Nanobody design against a universal stress protein

The target was a universal stress protein from a candidate division WOR-3 bacterium, possibly a single domain of it.

Target sequence: MIQRILLAINDPTRFRTIARWTIELAASCSAHLLVVYFLPDGNLMANISQTELKNKKIRKNSSQEEIAWQVLYHIEDEAFEQNVRISLIIETGEQFERLKELCNSYQIDLLVVSAESSQNVEKLIQYSPKPVIFFKSDKEV

Starting nanobody, numbered sequentially along the chain like the target: DVQLQASGGGSVQAGGSLRLSCVASQNVSNFRQMGWYRQVPGSQRERVALILRYWSSVAGSVEGRFTISRDNAKNSIYLQMNNLKPEDSAVYYCRATGRRSYWGQGTQVTVSS

Predicted complex (target, then binder):
């Protein structure tokens, strides 16, 4: 029934509580977890242009992408500790449209987003393509 | 310090097939996300296919025609492109991401009517 859960993260300072809760849910359901981190801007193409010239990396958005991967690896470590299978992805662009695409592309059964930090909460309430949990906690970290 | 070498592009007629290869200088299992992107002049690169630890996907515009795969023994990912159309003509780039992001140089695909 629930086999694939998508967790959306876009705040590097407020992700641990929702991630831990979602990992525990995935463990209880024996579900696979896909975690998407949304970068704050879509300058992926600018980085592409600069890296085409050489194999050496010149990173305009490197601190944001590096932070994203640090968050994702932290979540992965916790998932490993609970024997939850996890895949990690970064995305850019409008969060609602990308969530729709991810849900279709990876056959997601359940979407988990933060009630306080998610963009387009109203659109998700009205138009989410899958069941959605809006997570809220007093101690979101 | 990670190098990606993309190859396999060329010219084909519509309906034809090509297989792109991307060889990494490190073990491809070290990357959490790898994929193929394409770009036509004057446009931004668009994502065509991704391969993750447990899953893969392709863009809707190529669903049913393109397949991404990984061979850890050869440190490579592949893009099998079938039933090619003129709108698939582009420079194709492979990408590997994890702690850092790396791009290969492009390989040109040209599909004639």
């Amino acid at each position: 029934m629930i086999q694939r859960i998508l967790l959306a993260i876009n705040d590097p300072t407020r992700f641990r509580t929702i991630a831990r809760w979602t990992i525990e849910l995935a463990a209880s359901c024996s579900a696979h977890l896909l975690v998407v981190y949304f970068l704050p801007d879509g300058n992926l193409m600018a980085n592409i242009s600069q890296t085409e010239l050489k194999n050496k990396k010149i990173r305009k958005n490197s601190s944001q992408e590096e932070i994203a991967w640090q968050v994702l690896y932290h979540i992965e470590d916790e998932a490993f500790e609970q024997n939850v299978r996890i895949s990690l992805i970064i995305e850019t662009g409008e969060q609602f449209e990308r969530l729709k695409e991810l849900c279709n592309s990876y056959q997601i059964d359940l979407l988990v987003v933060s009630a306080e930090s998610s963009q387009n909460v109203e659109k998700l309430i009205q138009y989410s393509p899958k069941p959605v949990i809006f997570f809220k906690s007093d101690k979101e970290v | 310090d990670v190098q990606l070498q993309a190859s396999g592009g060329g010219s084909v007629q519509a309906g034809g097939s090509l297989r792109l290869s991307c060889v990494a200088s490190q073990n491809v299992s070290n990357f959490r996300q790898m994929g193929w992107y394409r770009q036509v002049p004057g446009s931004q690169r668009e994502r065509v296919a991704l391969i993750l630890r447990y899953w893969s996907s392709v863009a809707g515009s190529v669903e049913g025609r393109f397949t991404i795969s990984r061979d850890n023994a050869k440190n490579s990912i592949y893009l099998q492109m079938n039933n090619l159309k003129p709108e698939d003509s582009a420079v194709y780039y492979c990408r590997a991401t994890g702690r850092r992001s790396y791009w290969g140089q492009g390989t040109q695909v040209t599909v004639s009517s």

All structures and binding outcomes here were predicted by computation, and none was measured.

In the mutant with S to W at binder position 101, predicted recognition of the target was about the same. This CDR3 serine had only grazed target R59 and E65, while tryptophan lay against K60, N61, E65 and E66. That highly polar patch may have offered a large ring little reward, and the starting design remained the parent.

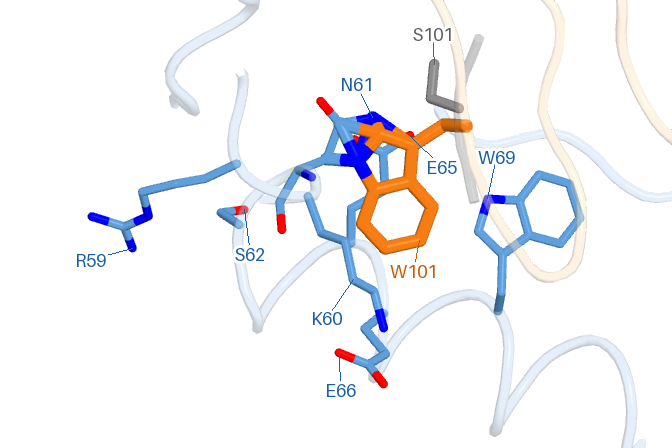
S to W at position 101 near target R59, K60, N61, E65 and E66, with the old side chain gray, the new one orange and target residues blue. These views use one predicted model apiece and draw its polar contacts as dashes; a bond that most other predictions lack is treated as absent in the text.

In silico, G to N at position 98 in CDR3 left affinity essentially unaltered. Asparagine kept the backbone hydrogen bond to target W69 and added one to Y73, but binder W55 lost touch with target L33. Gains and losses may have cancelled, and the mutation was not kept.

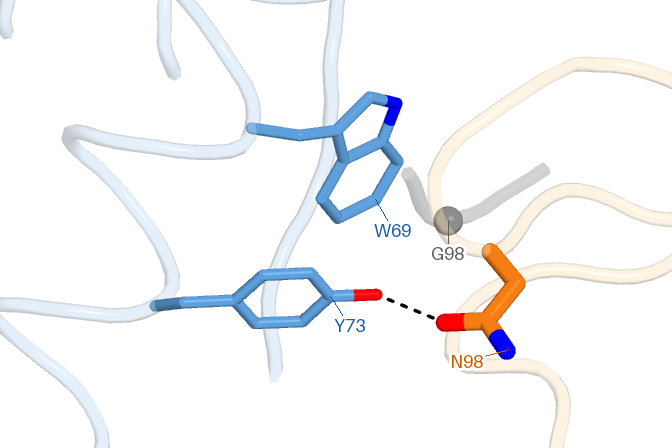
G to N at position 98, with target W69 and Y73.

The model said that Q to M at position 33 in CDR1 greatly weakened the interface, leaving no reliable binding pose. Glutamine had hydrogen-bonded to the backbone of target I90. Methionine is similar in size but lacks the amide, which suggested that this bond mattered.

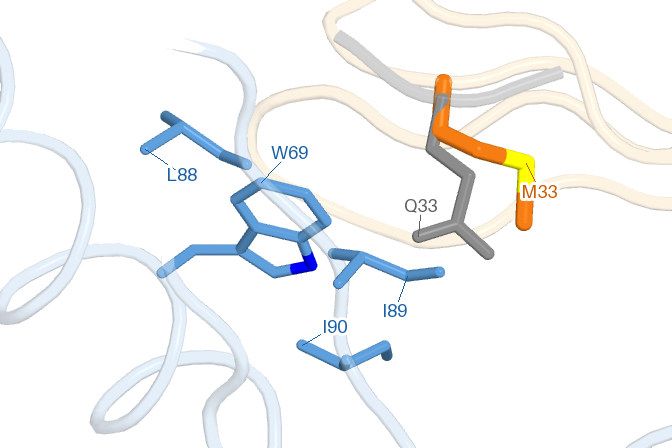
Q to M at position 33, overlaid on the parent's pose, with target W69, L88, I89 and I90.

The computed binding call for R to Y at position 32 in CDR1 was a large loss. Arginine had rested against target W69 and Y73 and formed a salt bridge with E76. The mutant could not be placed with confidence, perhaps because a broad, rigid ring fitted poorly beside the target's own aromatics.

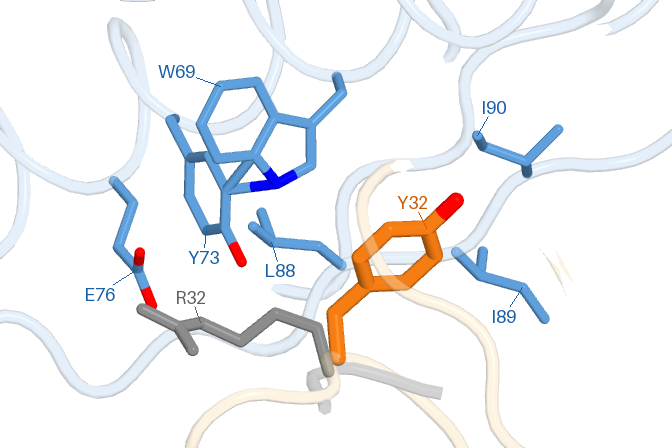
R to Y at position 32, with target W69, Y73, E76 and L88.

Given L to F at position 50, L to W at position 52 and S to L at position 101, the binder was predicted to bind far worse. In CDR2, L50 had touched target I89, and L52 had touched S87 and Y106. Larger rings may have crowded this surface, but the pose was uncertain and no single mutation could be blamed.

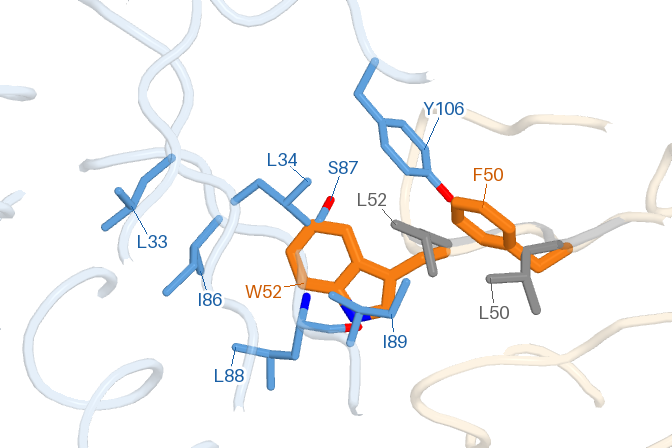
L to W at position 52 and L to F at position 50, overlaid on the parent's pose, with target S87, I89 and Y106.

What R to N at position 32, Q to Y at position 33 and G to W at position 98 did to predicted binding was reduce it sharply. No dependable pose emerged. Losing the glutamine's bond to target I90 might have sufficed, although both other positions had also touched the target, at W69.

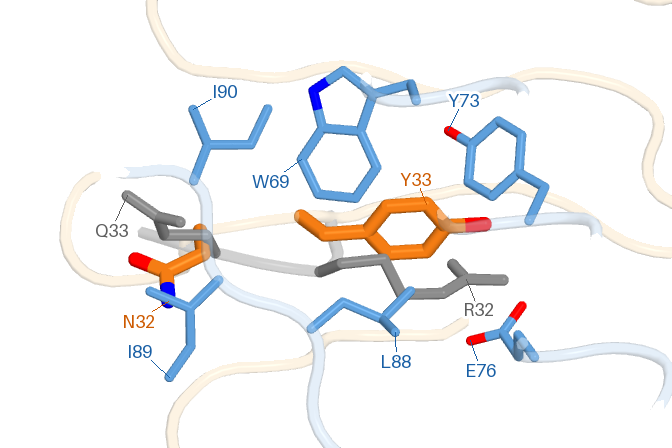
Q to Y at position 33 and R to N at position 32, with target W69, Y73, E76 and I90.

In the mutant with R to A at position 32, R to F at position 53 and Y to N at position 102, predicted recognition was far poorer, with no settled pose. Binder Y102 had made no lasting contact, but both arginines had paired with target E76. Leaving that acid without a partner was one possible cause.

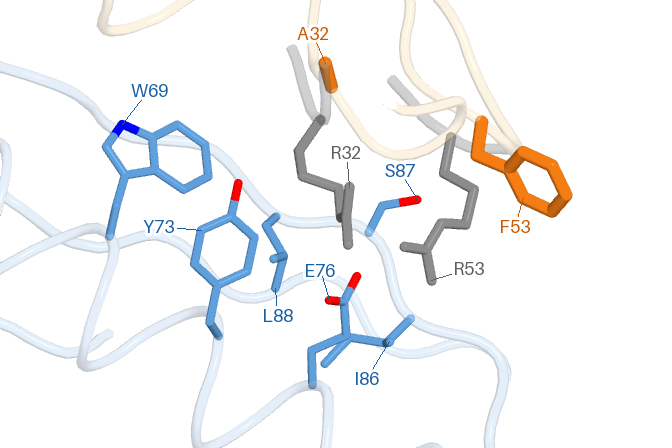
R to A at position 32 and R to F at position 53, overlaid on the parent's pose, with target W69, Y73 and E76.

In silico, R to P at position 32 raised affinity, and this mutant became the parent. Proline gave up the salt bridge to target E76, which binder R53 still served, but kept contact with W69 and Y73 and reached L88. Binder S101 also gained a hydrogen bond to target E65. A compact nonpolar ring apparently suited this patch better than tyrosine's bulk, and may have stiffened CDR1.

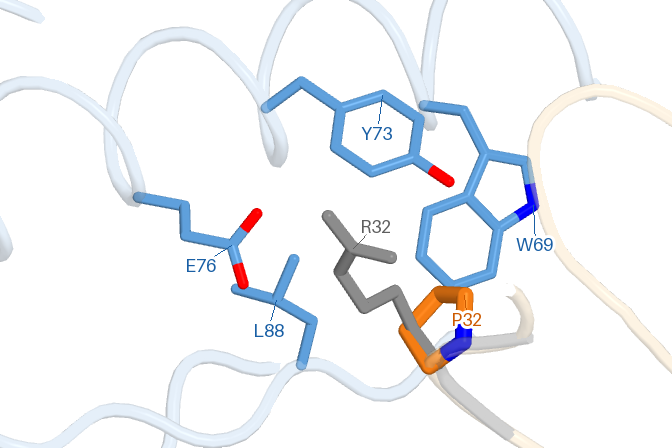
R to P at position 32, with target W69, Y73, E76 and L88.

The model said that R to W at position 53, W to F at position 55 and S to G at position 56 together weakened the interface severely. These CDR2 mutations removed the remaining salt bridge to target E76, shrank the ring lying against R4, L34 and Y106, and probably loosened the loop. With no trustworthy pose, their effects could not be separated.

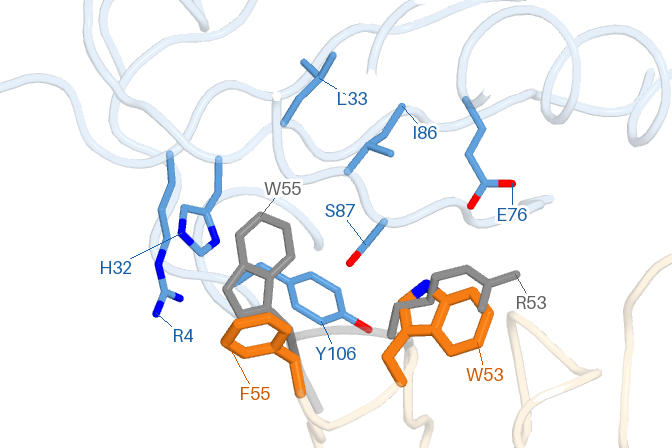
W to F at position 55 and R to W at position 53, overlaid on the parent's pose, with target R4, H32, E76 and Y106.

The computed call for T to V at position 97 in CDR3 was a loss. Valine touched target W69 as threonine had, but the hydrogen bond from binder S101 to target E65 disappeared. The two side chains are similar in shape, so the hydroxyl may have helped position the loop.

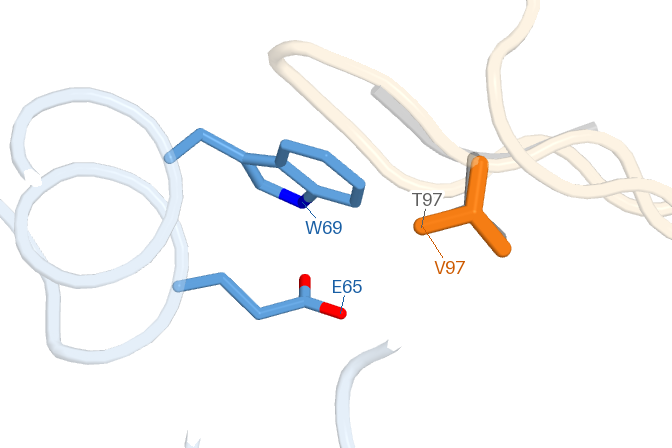
T to V at position 97, with target E65 and W69.

Given S to Y at position 29, S to T at position 56 and T to E at position 97, the binder was expected to bind better, and all three were carried forward. Position 29 in CDR1 made no steady contact before or after, and T56 brushed target S105 as well as Y106. E97 traded packing against target W69 for a place near the like-charged E65. These contacts did not explain the gain, and no mutation could be credited alone.

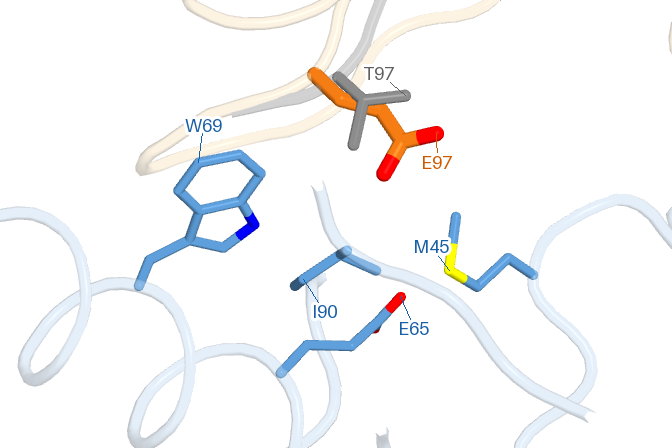
T to E at position 97, with target M45, E65, W69 and I90.

What S to T at position 57 in CDR2 did to modelled binding was reduce it. Threonine still lay against target Y106 but lost serine's hydrogen bond to it. The extra methyl group may have turned the hydroxyl away.

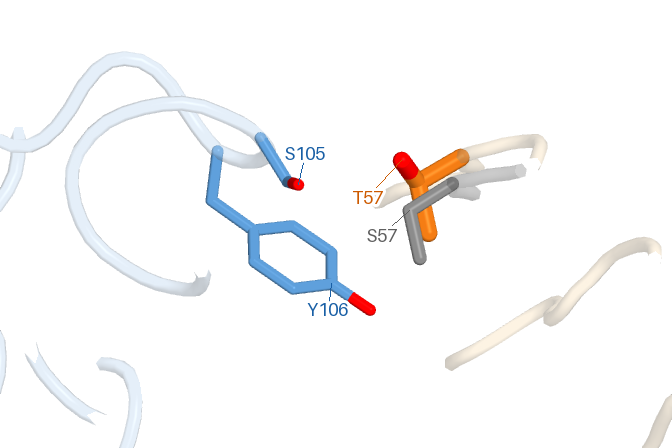
S to T at position 57, with target S105 and Y106.

In the mutant with G to D at position 98, predicted recognition was far poorer, and the pose became unreliable. Glycine's backbone had bonded to target W69. Since the similarly sized asparagine had been tolerated in an earlier parent, charge was the likelier problem, especially beside binder E97 and its neighbor, target E65.

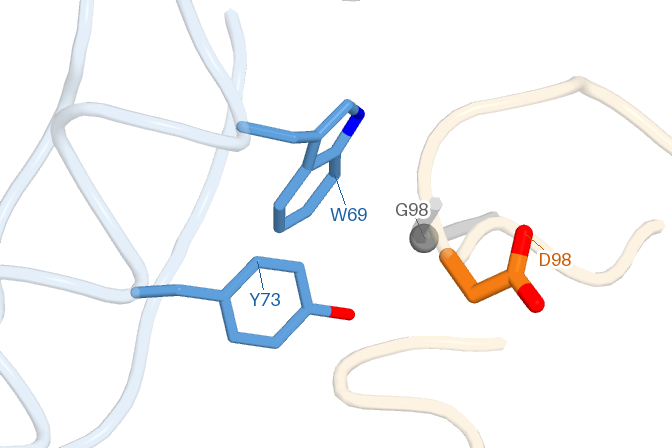
G to D at position 98, overlaid on the parent's pose, with target W69 and Y73.

In silico, W to Q at position 55 lowered affinity drastically, leaving no convincing pose. Tryptophan had covered target R4, H32, L33, L34, S87 and Y106. A polar amide was probably a poor substitute against this partly hydrophobic surface.

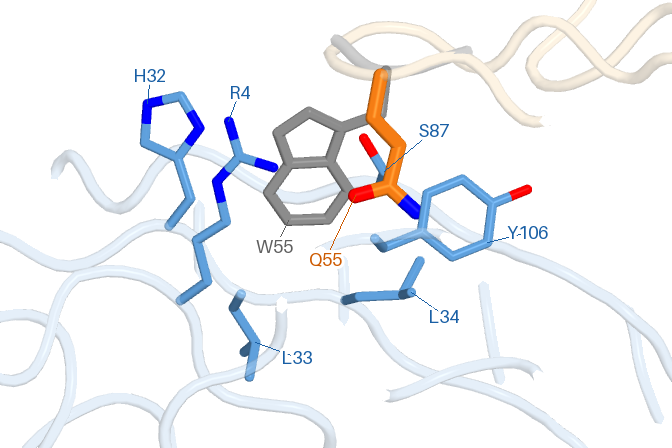
W to Q at position 55, overlaid on the parent's pose, with target R4, H32, L34 and Y106.

The model said that W to M at position 55 strengthened the interface, and this mutant became the parent. Methionine kept only target R4, L34 and Y106, but binder Y37 now met target M45, binder R53 met target S87, and binder S101 formed a backbone hydrogen bond with target R59. Taken with the glutamine result, this suggested that nonpolar character mattered more than size, and that a flexible side chain let the binder settle better.

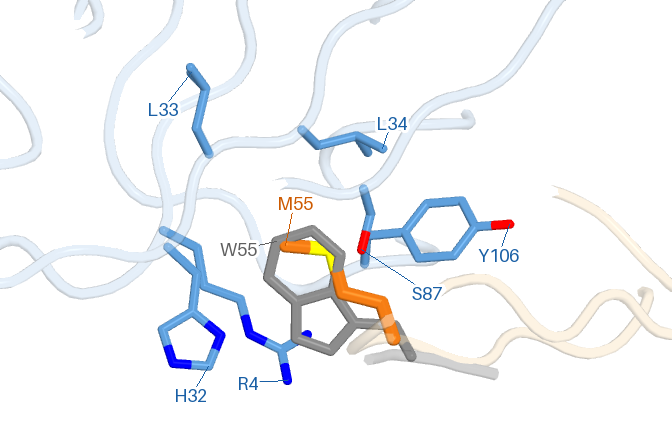
W to M at position 55, with target R4, H32, L34 and Y106.

The computed call for L to T at position 52, Y to A at position 54 and T to V at position 56 was a large loss, with no secure pose. Binder L52 had contacted target S87, I89 and Y106, while Y54 had rested on R85 and I86 and bonded through its backbone to S87. Shrinking both plausibly cost more than altering the marginal T56, though none was tested alone.

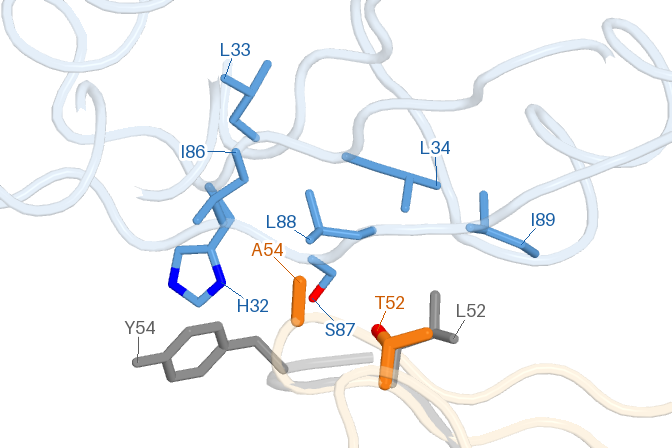
L to T at position 52 and Y to A at position 54, overlaid on the parent's pose, with target I86, S87 and I89.

Given Y to Q at position 54, E to V at position 97 and G to Y at position 98, the binder was predicted to bind far worse and could not be confidently placed. It lost the ring against target R85 and I86 and gained bulk where glycine's backbone had bonded to N61 and W69. Valine at 97 had also fared poorly before, so any of the three could have contributed.

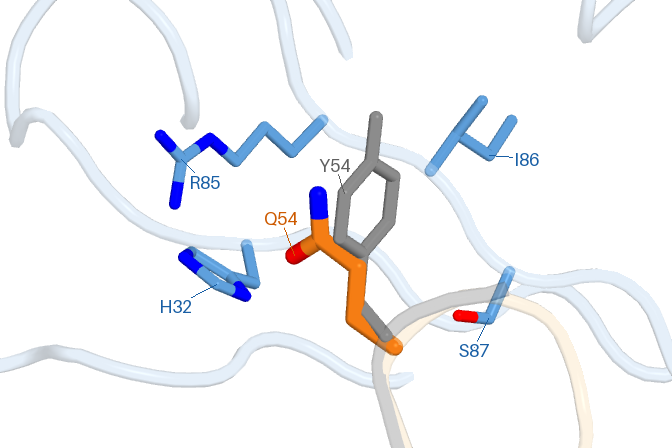
Y to Q at position 54, overlaid on the parent's pose, with target R85, I86 and S87.

What L to N at position 50, S to T at position 57 and G to A at position 98 did to predicted binding was reduce it greatly, leaving the pose in doubt. The mutant put a polar group where leucine had met target I89, repeated the unfavorable threonine beside Y106, and added a methyl group near W69. Their separate shares were unknown.

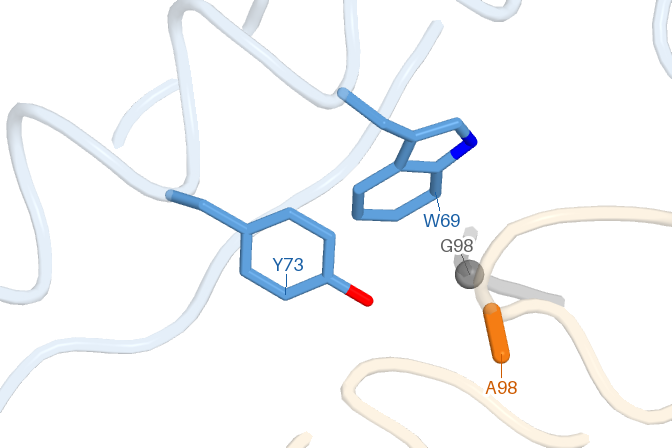
G to A at position 98, overlaid on the parent's pose, with target W69 and Y73.

The best design overall carried S to Y at position 29, R to P at 32, W to M at 55, S to T at 56 and T to E at 97. It was predicted to bind far better than the starting nanobody, with a confidently modelled interface.

Final sequence: DVQLQASGGGSVQAGGSLRLSCVASQNVYNFPQMGWYRQVPGSQRERVALILRYMTSVAGSVEGRFTISRDNAKNSIYLQMNNLKPEDSAVYYCRAEGRRSYWGQGTQVTVSS

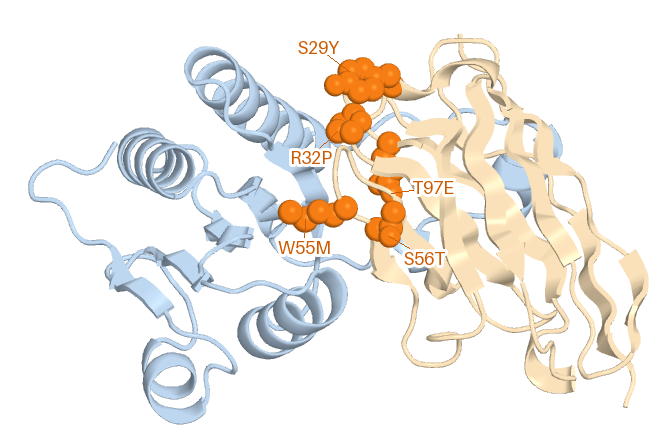
The final complex, with the target pale blue, the binder pale orange and side chains that differ from the start as orange spheres.

Against this target, the predictions favored a binder covering the strand from S87 to E91, the helix bearing W69, Y73 and E76, and the patch around Y106. In CDR1, that meant a compact proline at 32 and a glutamine at 33 to bond to the backbone of target I90. In CDR2, it meant a flexible, nonpolar methionine at 55 and a serine at 57 to bond to target Y106. Binder L50, L52, R53 and Y54 also seemed worth keeping, although they were only mutated in combinations, and R53 and framework R47 supplied salt bridges to target E76 and E91.

CDR3 held target R59, N61, W69 and Y73 largely through its backbone, and did best with a polar residue at 97 and glycine at 98, where asparagine was also tolerated. The predictions argued against tyrosine at 32, methionine at 33, glutamine at 55, threonine at 57, valine at 97 and aspartate at 98. Extra bulk at 101 brought more contact but no predicted gain.